Side-chain substitutions in an antibody Fv designed against an NlpC/P60 protein

The target was an NlpC/P60 domain-containing protein from an unclassified Desulfotomaculum.

Target sequence: MQYKTGTNVDSIADLKKGDLVFFATDAPKPDITHVGIYIGAGRFIHAANKKEGTIISKLEEPKYLSAFRGGRRFL

Starting Fv, numbered sequentially along each chain: VH: QVQLVQSGAEVKKTGSSVKVSCKASGYTITDMDSHWVRQAPGQALEWMGHFYLRPGYIKYNDKFKGRVTLTVDRSMSTAYMELSSLRSEDTAMYYCKTKYNGDVYWGQGTMVTVSS VL: DIVMTQSPDSLAVSLGERATINCKSSQSLLDREDGKNFLTWYQQKPGQPPKLLIYWASTRASGVPDRFSGSGSGTDFTLTISSLQAEDVAVYYCQNLLDTVLTFGQGTKVEIK

Structure prediction before any mutation:
């Protein structure tokens, strides 16, 4: 089961390289719309949109702070 | 109806601290963000910092050199801003702000007067 | 930090005439991921807290009259009041919402001529 092998990371301060990071960018809708991989130093890699492809962004950007819905760590 | 109500005006001496409260009502607090902005008399708005409760993220304006502390009491739906080592130039109106469902809400402001 | 510079510092406009306020940022506020400019305009009337007018450079906030419009992209932004009303006497501020330090412009005071 996916839930048995993963651990929730609720705070940005607790993220480690390789954790998944989840965002709900269509507020007030709660649905997760965006996912990335934390790569350390407050940065994550993700698919920004169809045109830009894969890029690196900062979790400290207001749009990601307000949309952040948690992290998940897998063994 | 979202409303932010701030604590009352303060008169403080140089070197002391002030703690301003900002109580939110009219919505269920689940991912409260609070932003603090001040305005010295006749001057521009100045961003002090923000606290995003859900991710647990705090950012301060480095101009204040570690004198600002932001906290949130989730059970009381209240954000706090503490400014330490007060100086006369800290005399200002202090505002809290939050965003909820796409709208922005401001507190009424708290006047802090610092004198020697 | 991104420096936000407004012009003019003050502006006197006759009732019913157009008021134009400029805001320039030291770095682009265009977010390449969303294609949106993270520039916000506030109105602050005397003795009141600021009020949100425009977000994403050009989107009016709920309840803001049609006479307020925002335009511009990148580093150059404009707030326009198409027909100034008495209740529009205020100081107007732009704010950067792209960077991690969310700086304000110095403000533009709008008065009736």
């Amino acid at each position: 089961m996916q839930y048995k092998t993963g651990t929730n990371v609720d705070s940005i301060a607790d993220l480690k390289k390789g954790d998944l990071v989840f965002f709900a960018t269509d507020a007030p809708k709660p649905d997760i719309t965006h996912v990335g991989i934390y790569i350390g130093a407050g940065r994550f890699i993700h698919a920004a949109n169809k045109k830009e492809g894969t890029i690196i962004s900062k979790l400290e950007e207001p749009k990601y702070l307000s949309a952040f819905r948690g992290g998940r760590r897998f063994l | 109806q979202v409303q932010l109500v701030q604590s009352g005006a303060e008169v403080k001496k140089t070197g002391s601290s002030v703690k301003v409260s900002c109580k939110a009502s009219g919505y269920t607090i689940t991912d409260m963000d609070s932003h603090w902005v001040r305005q010295a008399p006749g001057q521009a708005l100045e961003w002090m910092g923000h606290f995003y409760l859900r991710p647990g993220y705090i950012k301060y304006n480095d101009k204040f050199k570690g004198r600002v502390t932001l906290t949130v009491d989730r059970s009381m739906s209240t954000a706090y801003m503490e400014l330490s080592s007060l100086r006369s130039e800290d005399t200002a109106m202090y505002y809290c702000k939050t965003k909820y469902n796409g709208d922005v809400y401001w507190g009424q402001g708290t006047m802090v007067t610092v004198s020697s | 930090d991104i420096v936000m510079t407004q012009s003019p510092d003050s502006l006197a406009v006759s009732l019913g005439e157009r008021a134009t306020i400029n805001c320039k940022s030291s770095q682009s506020l265009l977010d390449r991921e969303d294609g949106k400019n993270f520039l916000t305009w506030y109105q602050q009337k005397p003795g009141q807290p600021p009020k949100l007018l425009i977000y994403w450079a050009s989107t009016r906030a709920s309840g803001v009259p049609d006479r307020f419009s925002g335009s511009g992209s990148g580093t150059d932004f404009t707030l326009t009041i198409s027909s100034l009303q008495a209740e529009d006497v205020a100081v107007y501020y732009c704010q950067n919402l792209l960077d991690t330090v969310l700086t304000f412009g110095q403000g533009t005071k709008v008065e009736i001529k």

All structures and binding effects described here were predicted by computation, and none was measured.

The first variant carried heavy-chain D33E in CDR-H1, where the aspartate had no steady contact with the target. It ranked higher than the starting design and became the incumbent. The glutamate formed a hydrogen bond to target S66, probably because its extra methylene brought the carboxylate within reach of that helical residue.

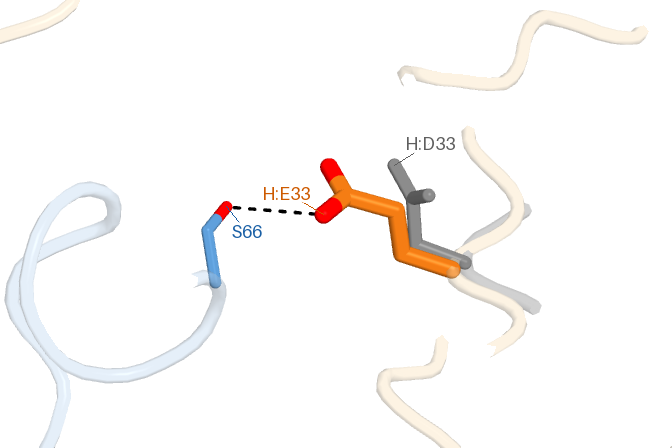
Heavy-chain D33E is shown with target S66, the old side chain in gray, the new one in orange and the target in blue. In every panel, a dashed line is a polar contact in that particular model; only those that persist from model to model count as bonds in the text.

Light-chain L97I altered a CDR-L3 leucine that only grazed target P62. The variant ranked level with the incumbent and was set aside. Isoleucine grazed the same proline, suggesting that branching mattered little at so marginal a contact.

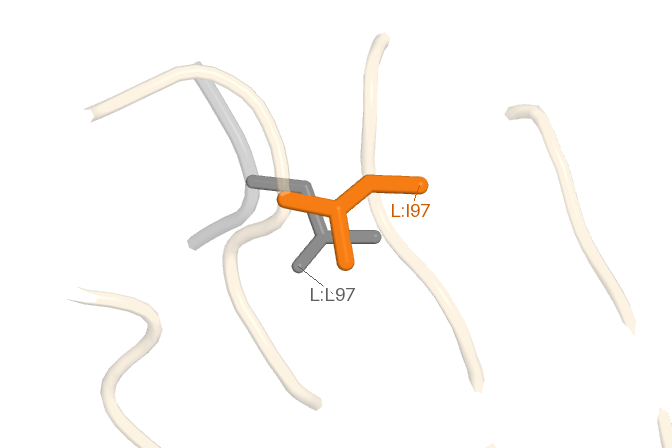
Light-chain L97I is shown, with no target residue near enough to be drawn.

Heavy-chain Y52M/light-chain R32D replaced a CDR-H2 tyrosine lying against target L65 and S66 and a CDR-L1 arginine that brushed target E52. The pair ranked far lower. No reliable binding arrangement emerged, so new contacts could not be assigned. Losing the ring or placing an acid near target E52 could each have contributed.

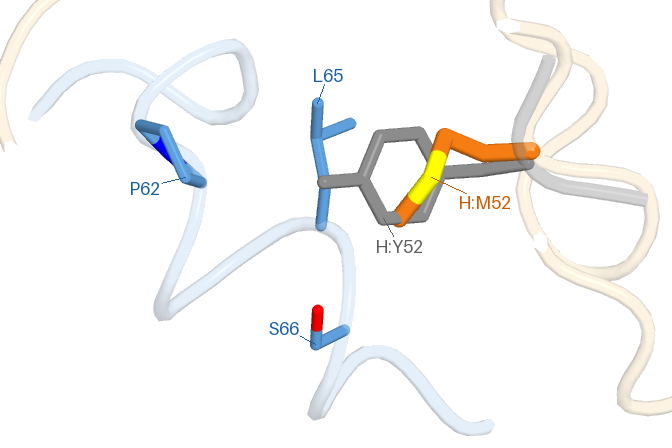
Heavy-chain Y52M is shown with target P62, L65 and S66.

Heavy-chain Y52F removed only the hydroxyl from the tyrosine resting on target L65 and S66. The ranking hardly moved, and the incumbent kept its tyrosine. Phenylalanine preserved both contacts, which implied that the ring did most of the work.

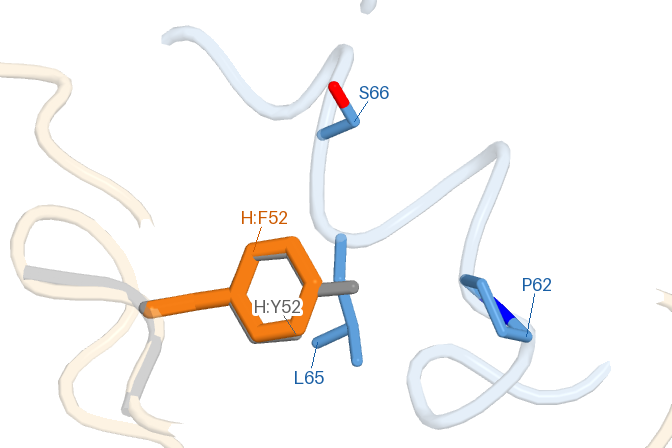
Heavy-chain Y52F is shown with target P62, L65 and S66.

In CDR-H2, heavy-chain P55A replaced a proline that nestled against target I12 and F68 and shared a backbone-to-backbone hydrogen bond with I12. This variant ranked about the same and was not kept. Alanine retained those interactions, although heavy-chain Y57 lost target I12 and light-chain E33 lost target I55 and S57. The proline ring appeared dispensable.

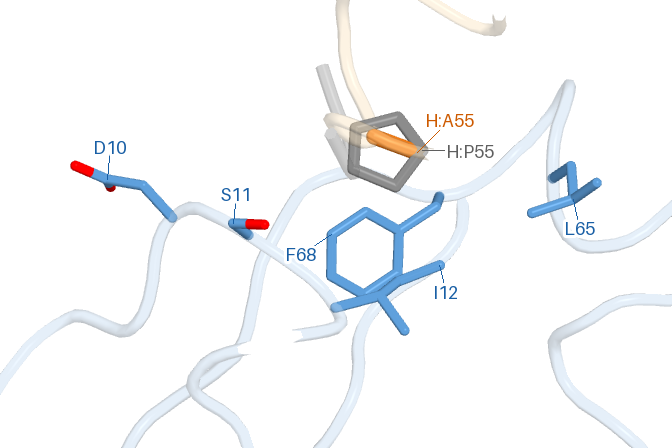
Heavy-chain P55A is shown with target D10, S11, I12, L65 and F68.

Light-chain L102D put an acid in place of a CDR-L3 leucine that leaned on target P62. It ranked higher and was carried forward. The aspartate scarcely reached the proline, while heavy-chain Y57 lost target I12 and light-chain E33 lost target I55 and S57. These contacts did not explain the gain.

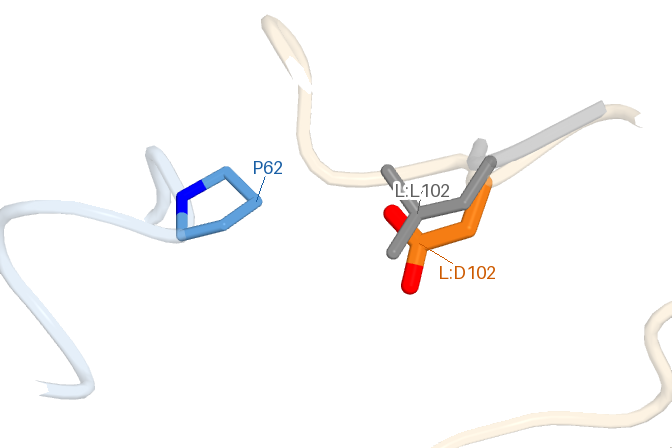
Light-chain L102D is shown with target P62.

In the same loop, light-chain T100S trimmed a methyl group from a threonine that sat against target E60. Ranking higher, this variant became the incumbent. Serine kept the contact and added a hydrogen bond to the glutamate, perhaps because its less hindered hydroxyl could turn toward the carboxylate.

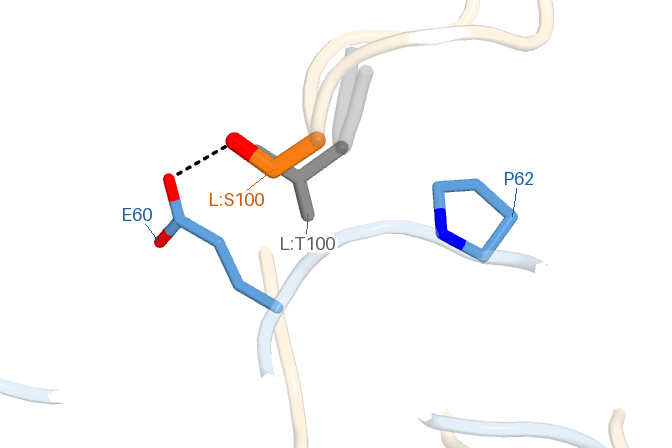
Light-chain T100S is shown with target E60 and P62.

Light-chain D102H exchanged the recently acquired aspartate, which lay at the fringe of target P62. The variant ranked far lower. Histidine touched the proline just as faintly, but CDR-L1 contacts shifted. Light-chain R32 and F38 came away from target E52 and K63, respectively, and light-chain E33 regained target I55 and S57 while approaching the like charge of target E61. The cost may therefore have been indirect, arising from added bulk or lost charge.

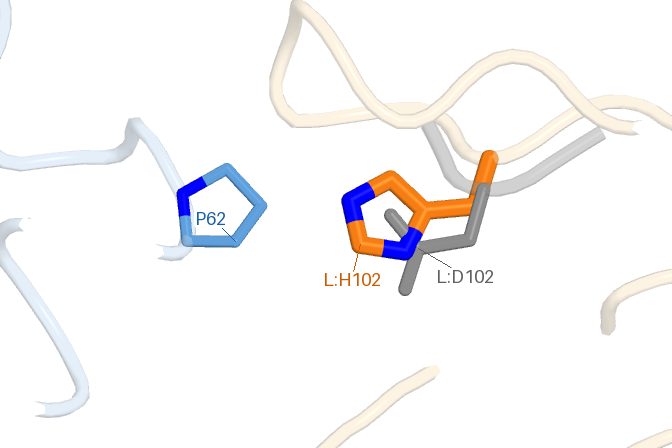
Light-chain D102H is shown with target P62.

Heavy-chain G102N/light-chain F38Y changed a CDR-H3 glycine with no steady target contact and a CDR-L1 phenylalanine that lay against target K63. The pair ranked higher, and both substitutions entered the incumbent. The asparagine found no steady target partner, and the tyrosine stayed against the lysine. Light-chain E33 gained contact with target I55 but lost its hydrogen bond to target Y64. The contacts offered no clear reason, and neither substitution could be credited separately.

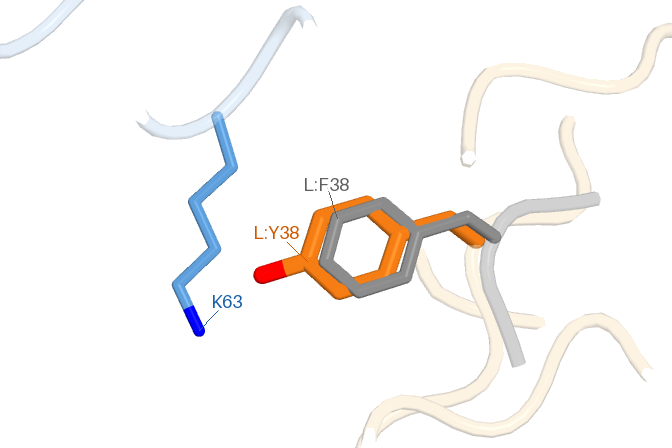
Light-chain F38Y is shown with target K63.

Heavy-chain S34A removed a hydroxyl from a CDR-H1 residue that had no lasting contact with the target. The variant ranked alongside the incumbent, which stood. Alanine likewise stayed clear of the target, and a new hydrogen bond from light-chain E33 to target H34 brought no evident advantage.

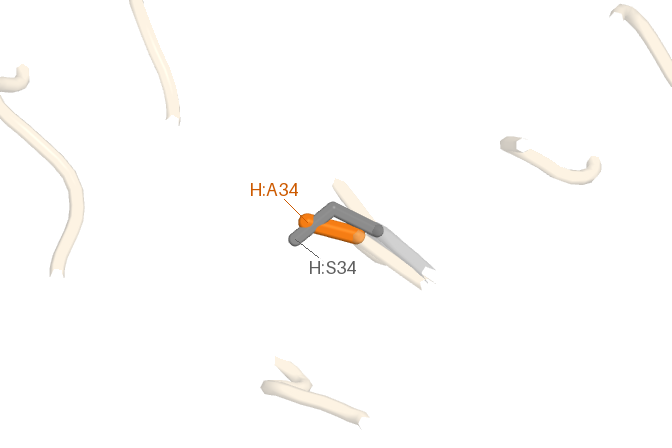
Heavy-chain S34A is shown, with no target residue near enough to be drawn.

Heavy-chain T28D/light-chain R32S replaced a CDR-H1 threonine without steady target contact and an arginine that by then formed a salt bridge with target E52. The ranking was essentially unchanged, and neither substitution was kept. The aspartate did not engage the target, while serine touched target E52 without the charge pairing. That bridge seemed to be worth little, unless the two changes offset each other.

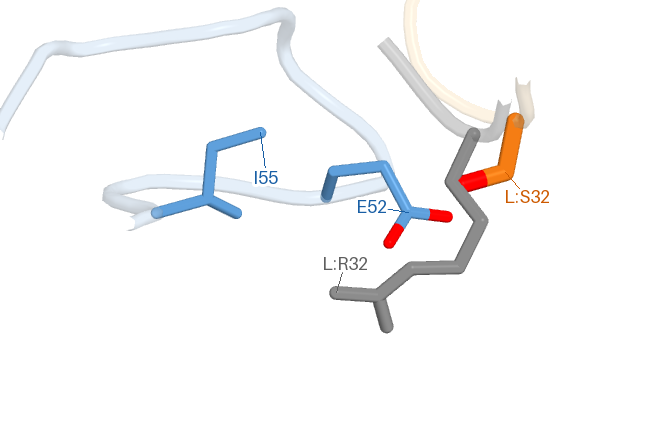
Light-chain R32S is shown with target E52 and I55.

Heavy-chain Y57K/light-chain D102G came next. The CDR-H2 tyrosine had contacted target I12, E60 and L65 and hydrogen-bonded to E60, whereas the aspartate had only skimmed target P62. This variant ranked far lower. Lysine formed a salt bridge with target E60 and still met L65 but missed I12, and glycine made no steady contact. Light-chain S100 also lost its hold on target E60, and heavy-chain Y52 lost a contact it had acquired with target P62. The new charge pair apparently could not make up for the losses, though either substitution might have been responsible.

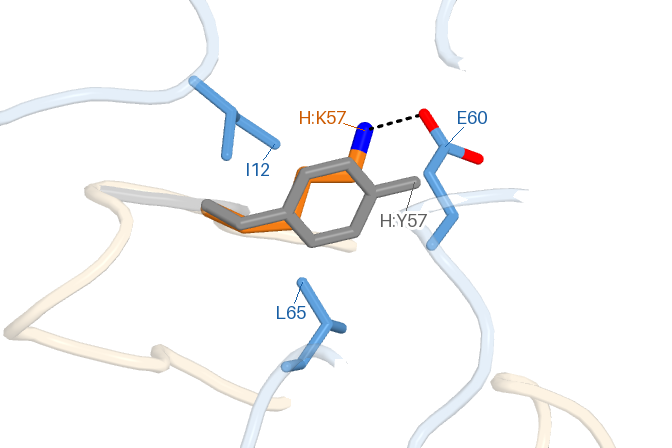
Heavy-chain Y57K is shown with target I12, E60 and L65.

Light-chain D34Q neutralized a CDR-L1 aspartate that formed a salt bridge with target K63. It ranked lower. Glutamine made only glancing contact with target N49 and K63. Nearby, light-chain D31 settled against target K63, and light-chain E33 traded target I55 for a hydrogen bond to target Y64. The missing salt bridge was the likely cause, since an amide cannot balance a lysine's charge.

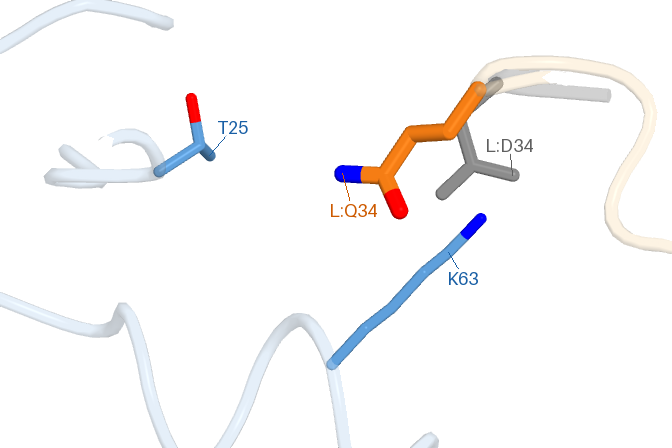
Light-chain D34Q is shown with target T25 and K63.

Light-chain D99T neutralized a CDR-L3 aspartate in faint contact with target P62. The variant ranked on a par with the incumbent and was not adopted. Threonine was equally peripheral, which probably accounted for the tolerance. Elsewhere, light-chain R32 gained a backbone hydrogen bond to target N49, and light-chain E33 exchanged target I55 for H34.

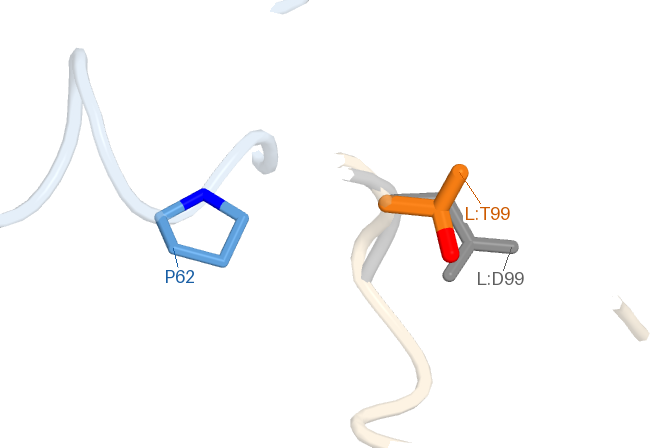
Light-chain D99T is shown with target P62.

Heavy-chain P55W/light-chain D34Y introduced two aromatic residues. The proline had rested on target L65 and F68 with its backbone bonded to I12, and the aspartate had paired with target K63. The combination ranked far lower. Tryptophan spread over target D10, I12, F68, R69 and G70 and hydrogen-bonded to the F68 backbone, but the backbone bond to I12 disappeared. Heavy-chain Y52 lost target P62 and S66, and heavy-chain R54 no longer lay against target R69. The new tyrosine touched target T25 and K63 without a salt bridge. Crowding of CDR-H2 and loss of the charge pair were both plausible causes.

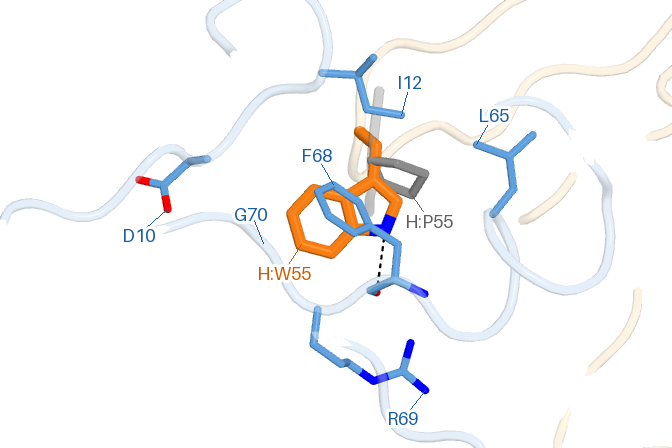
Heavy-chain P55W is shown with target D10, I12, L65, F68, R69 and G70.

Heavy-chain Y52M/light-chain D34T replaced the tyrosine covering target P62, L65 and S66 and the aspartate paired with target K63. It ranked far lower, and the complex could not be modelled with confidence. Both variants containing heavy-chain Y52M had now behaved this way, whereas phenylalanine was tolerated. This pointed to a need for an aromatic ring, although methionine was never tested alone.

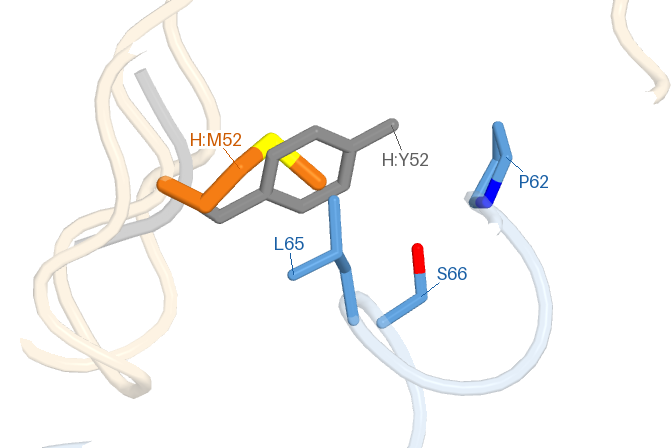
Heavy-chain Y52M is shown with target P62, L65 and S66.

Heavy-chain T30N/light-chain S100D changed a CDR-H1 threonine with no steady target contact and the serine hydrogen-bonded to target E60. The variant ranked far lower. Asparagine remained unengaged, while aspartate set its negative charge beside target E60, which lost its hydrogen bonds to both this position and heavy-chain Y57. Heavy-chain Y52 also lost target P62. Repulsion between the carboxylates was the likeliest explanation, though the substitutions were not separated.

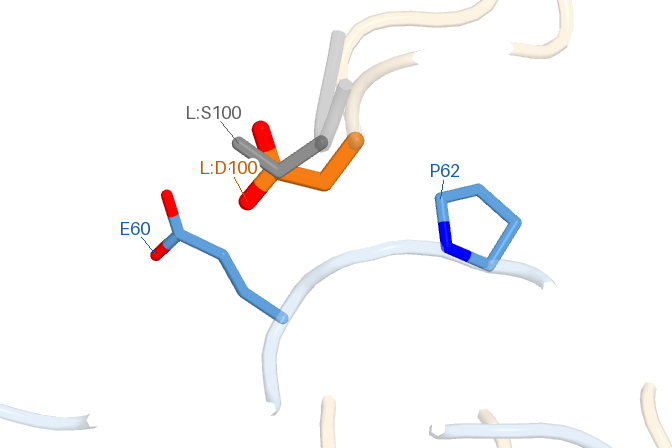
Light-chain S100D is shown with target E60 and P62.

The best design overall thus carried heavy-chain D33E/G102N and light-chain F38Y/T100S/L102D. It ranked far higher than the starting design, and its interface was predicted with confidence.

Final Fv: VH: QVQLVQSGAEVKKTGSSVKVSCKASGYTITDMESHWVRQAPGQALEWMGHFYLRPGYIKYNDKFKGRVTLTVDRSMSTAYMELSSLRSEDTAMYYCKTKYNNDVYWGQGTMVTVSS VL: DIVMTQSPDSLAVSLGERATINCKSSQSLLDREDGKNYLTWYQQKPGQPPKLLIYWASTRASGVPDRFSGSGSGTDFTLTISSLQAEDVAVYYCQNLLDSVDTFGQGTKVEIK

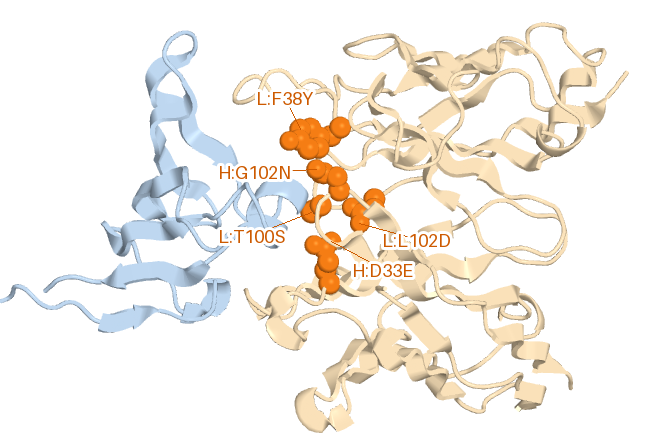
The final complex is shown with the target in pale blue, the binder in pale orange and the side chains that differ from the start as orange spheres.

Taken together, the predictions favored a binder that matched the target surface from E60 to S66 with aromatic packing, hydrogen bonds and well-placed acids. On the heavy chain, they favored tyrosine or phenylalanine at position 52 against target L65 and S66, and a glutamate at 33 long enough to reach target S66. A compact proline or alanine at heavy-chain 55 preserved the backbone bond to target I12. Heavy-chain Y57 spanned target I12, E60 and L65, although its contribution was never isolated.

On the light chain, the predictions favored acids around target K63, supplied by light-chain D31, E33 and D34, of which only D34 was tested. They also favored a small hydrogen-bond donor at light-chain 100 facing target E60 and, for reasons the contacts left unclear, aspartate at light-chain 102. Light-chain Y38 and heavy-chain N102 were supported only as a pair.

Predicted binding suffered when light-chain D34 was neutralized or light-chain 102 became histidine. Paired substitutions argued more tentatively against removing the rings at heavy-chain 52 and 57, putting a bulky residue at heavy-chain 55, or placing an acid beside target E60. Added contacts did not by themselves improve predicted binding, particularly when existing packing and hydrogen bonds were lost along the way.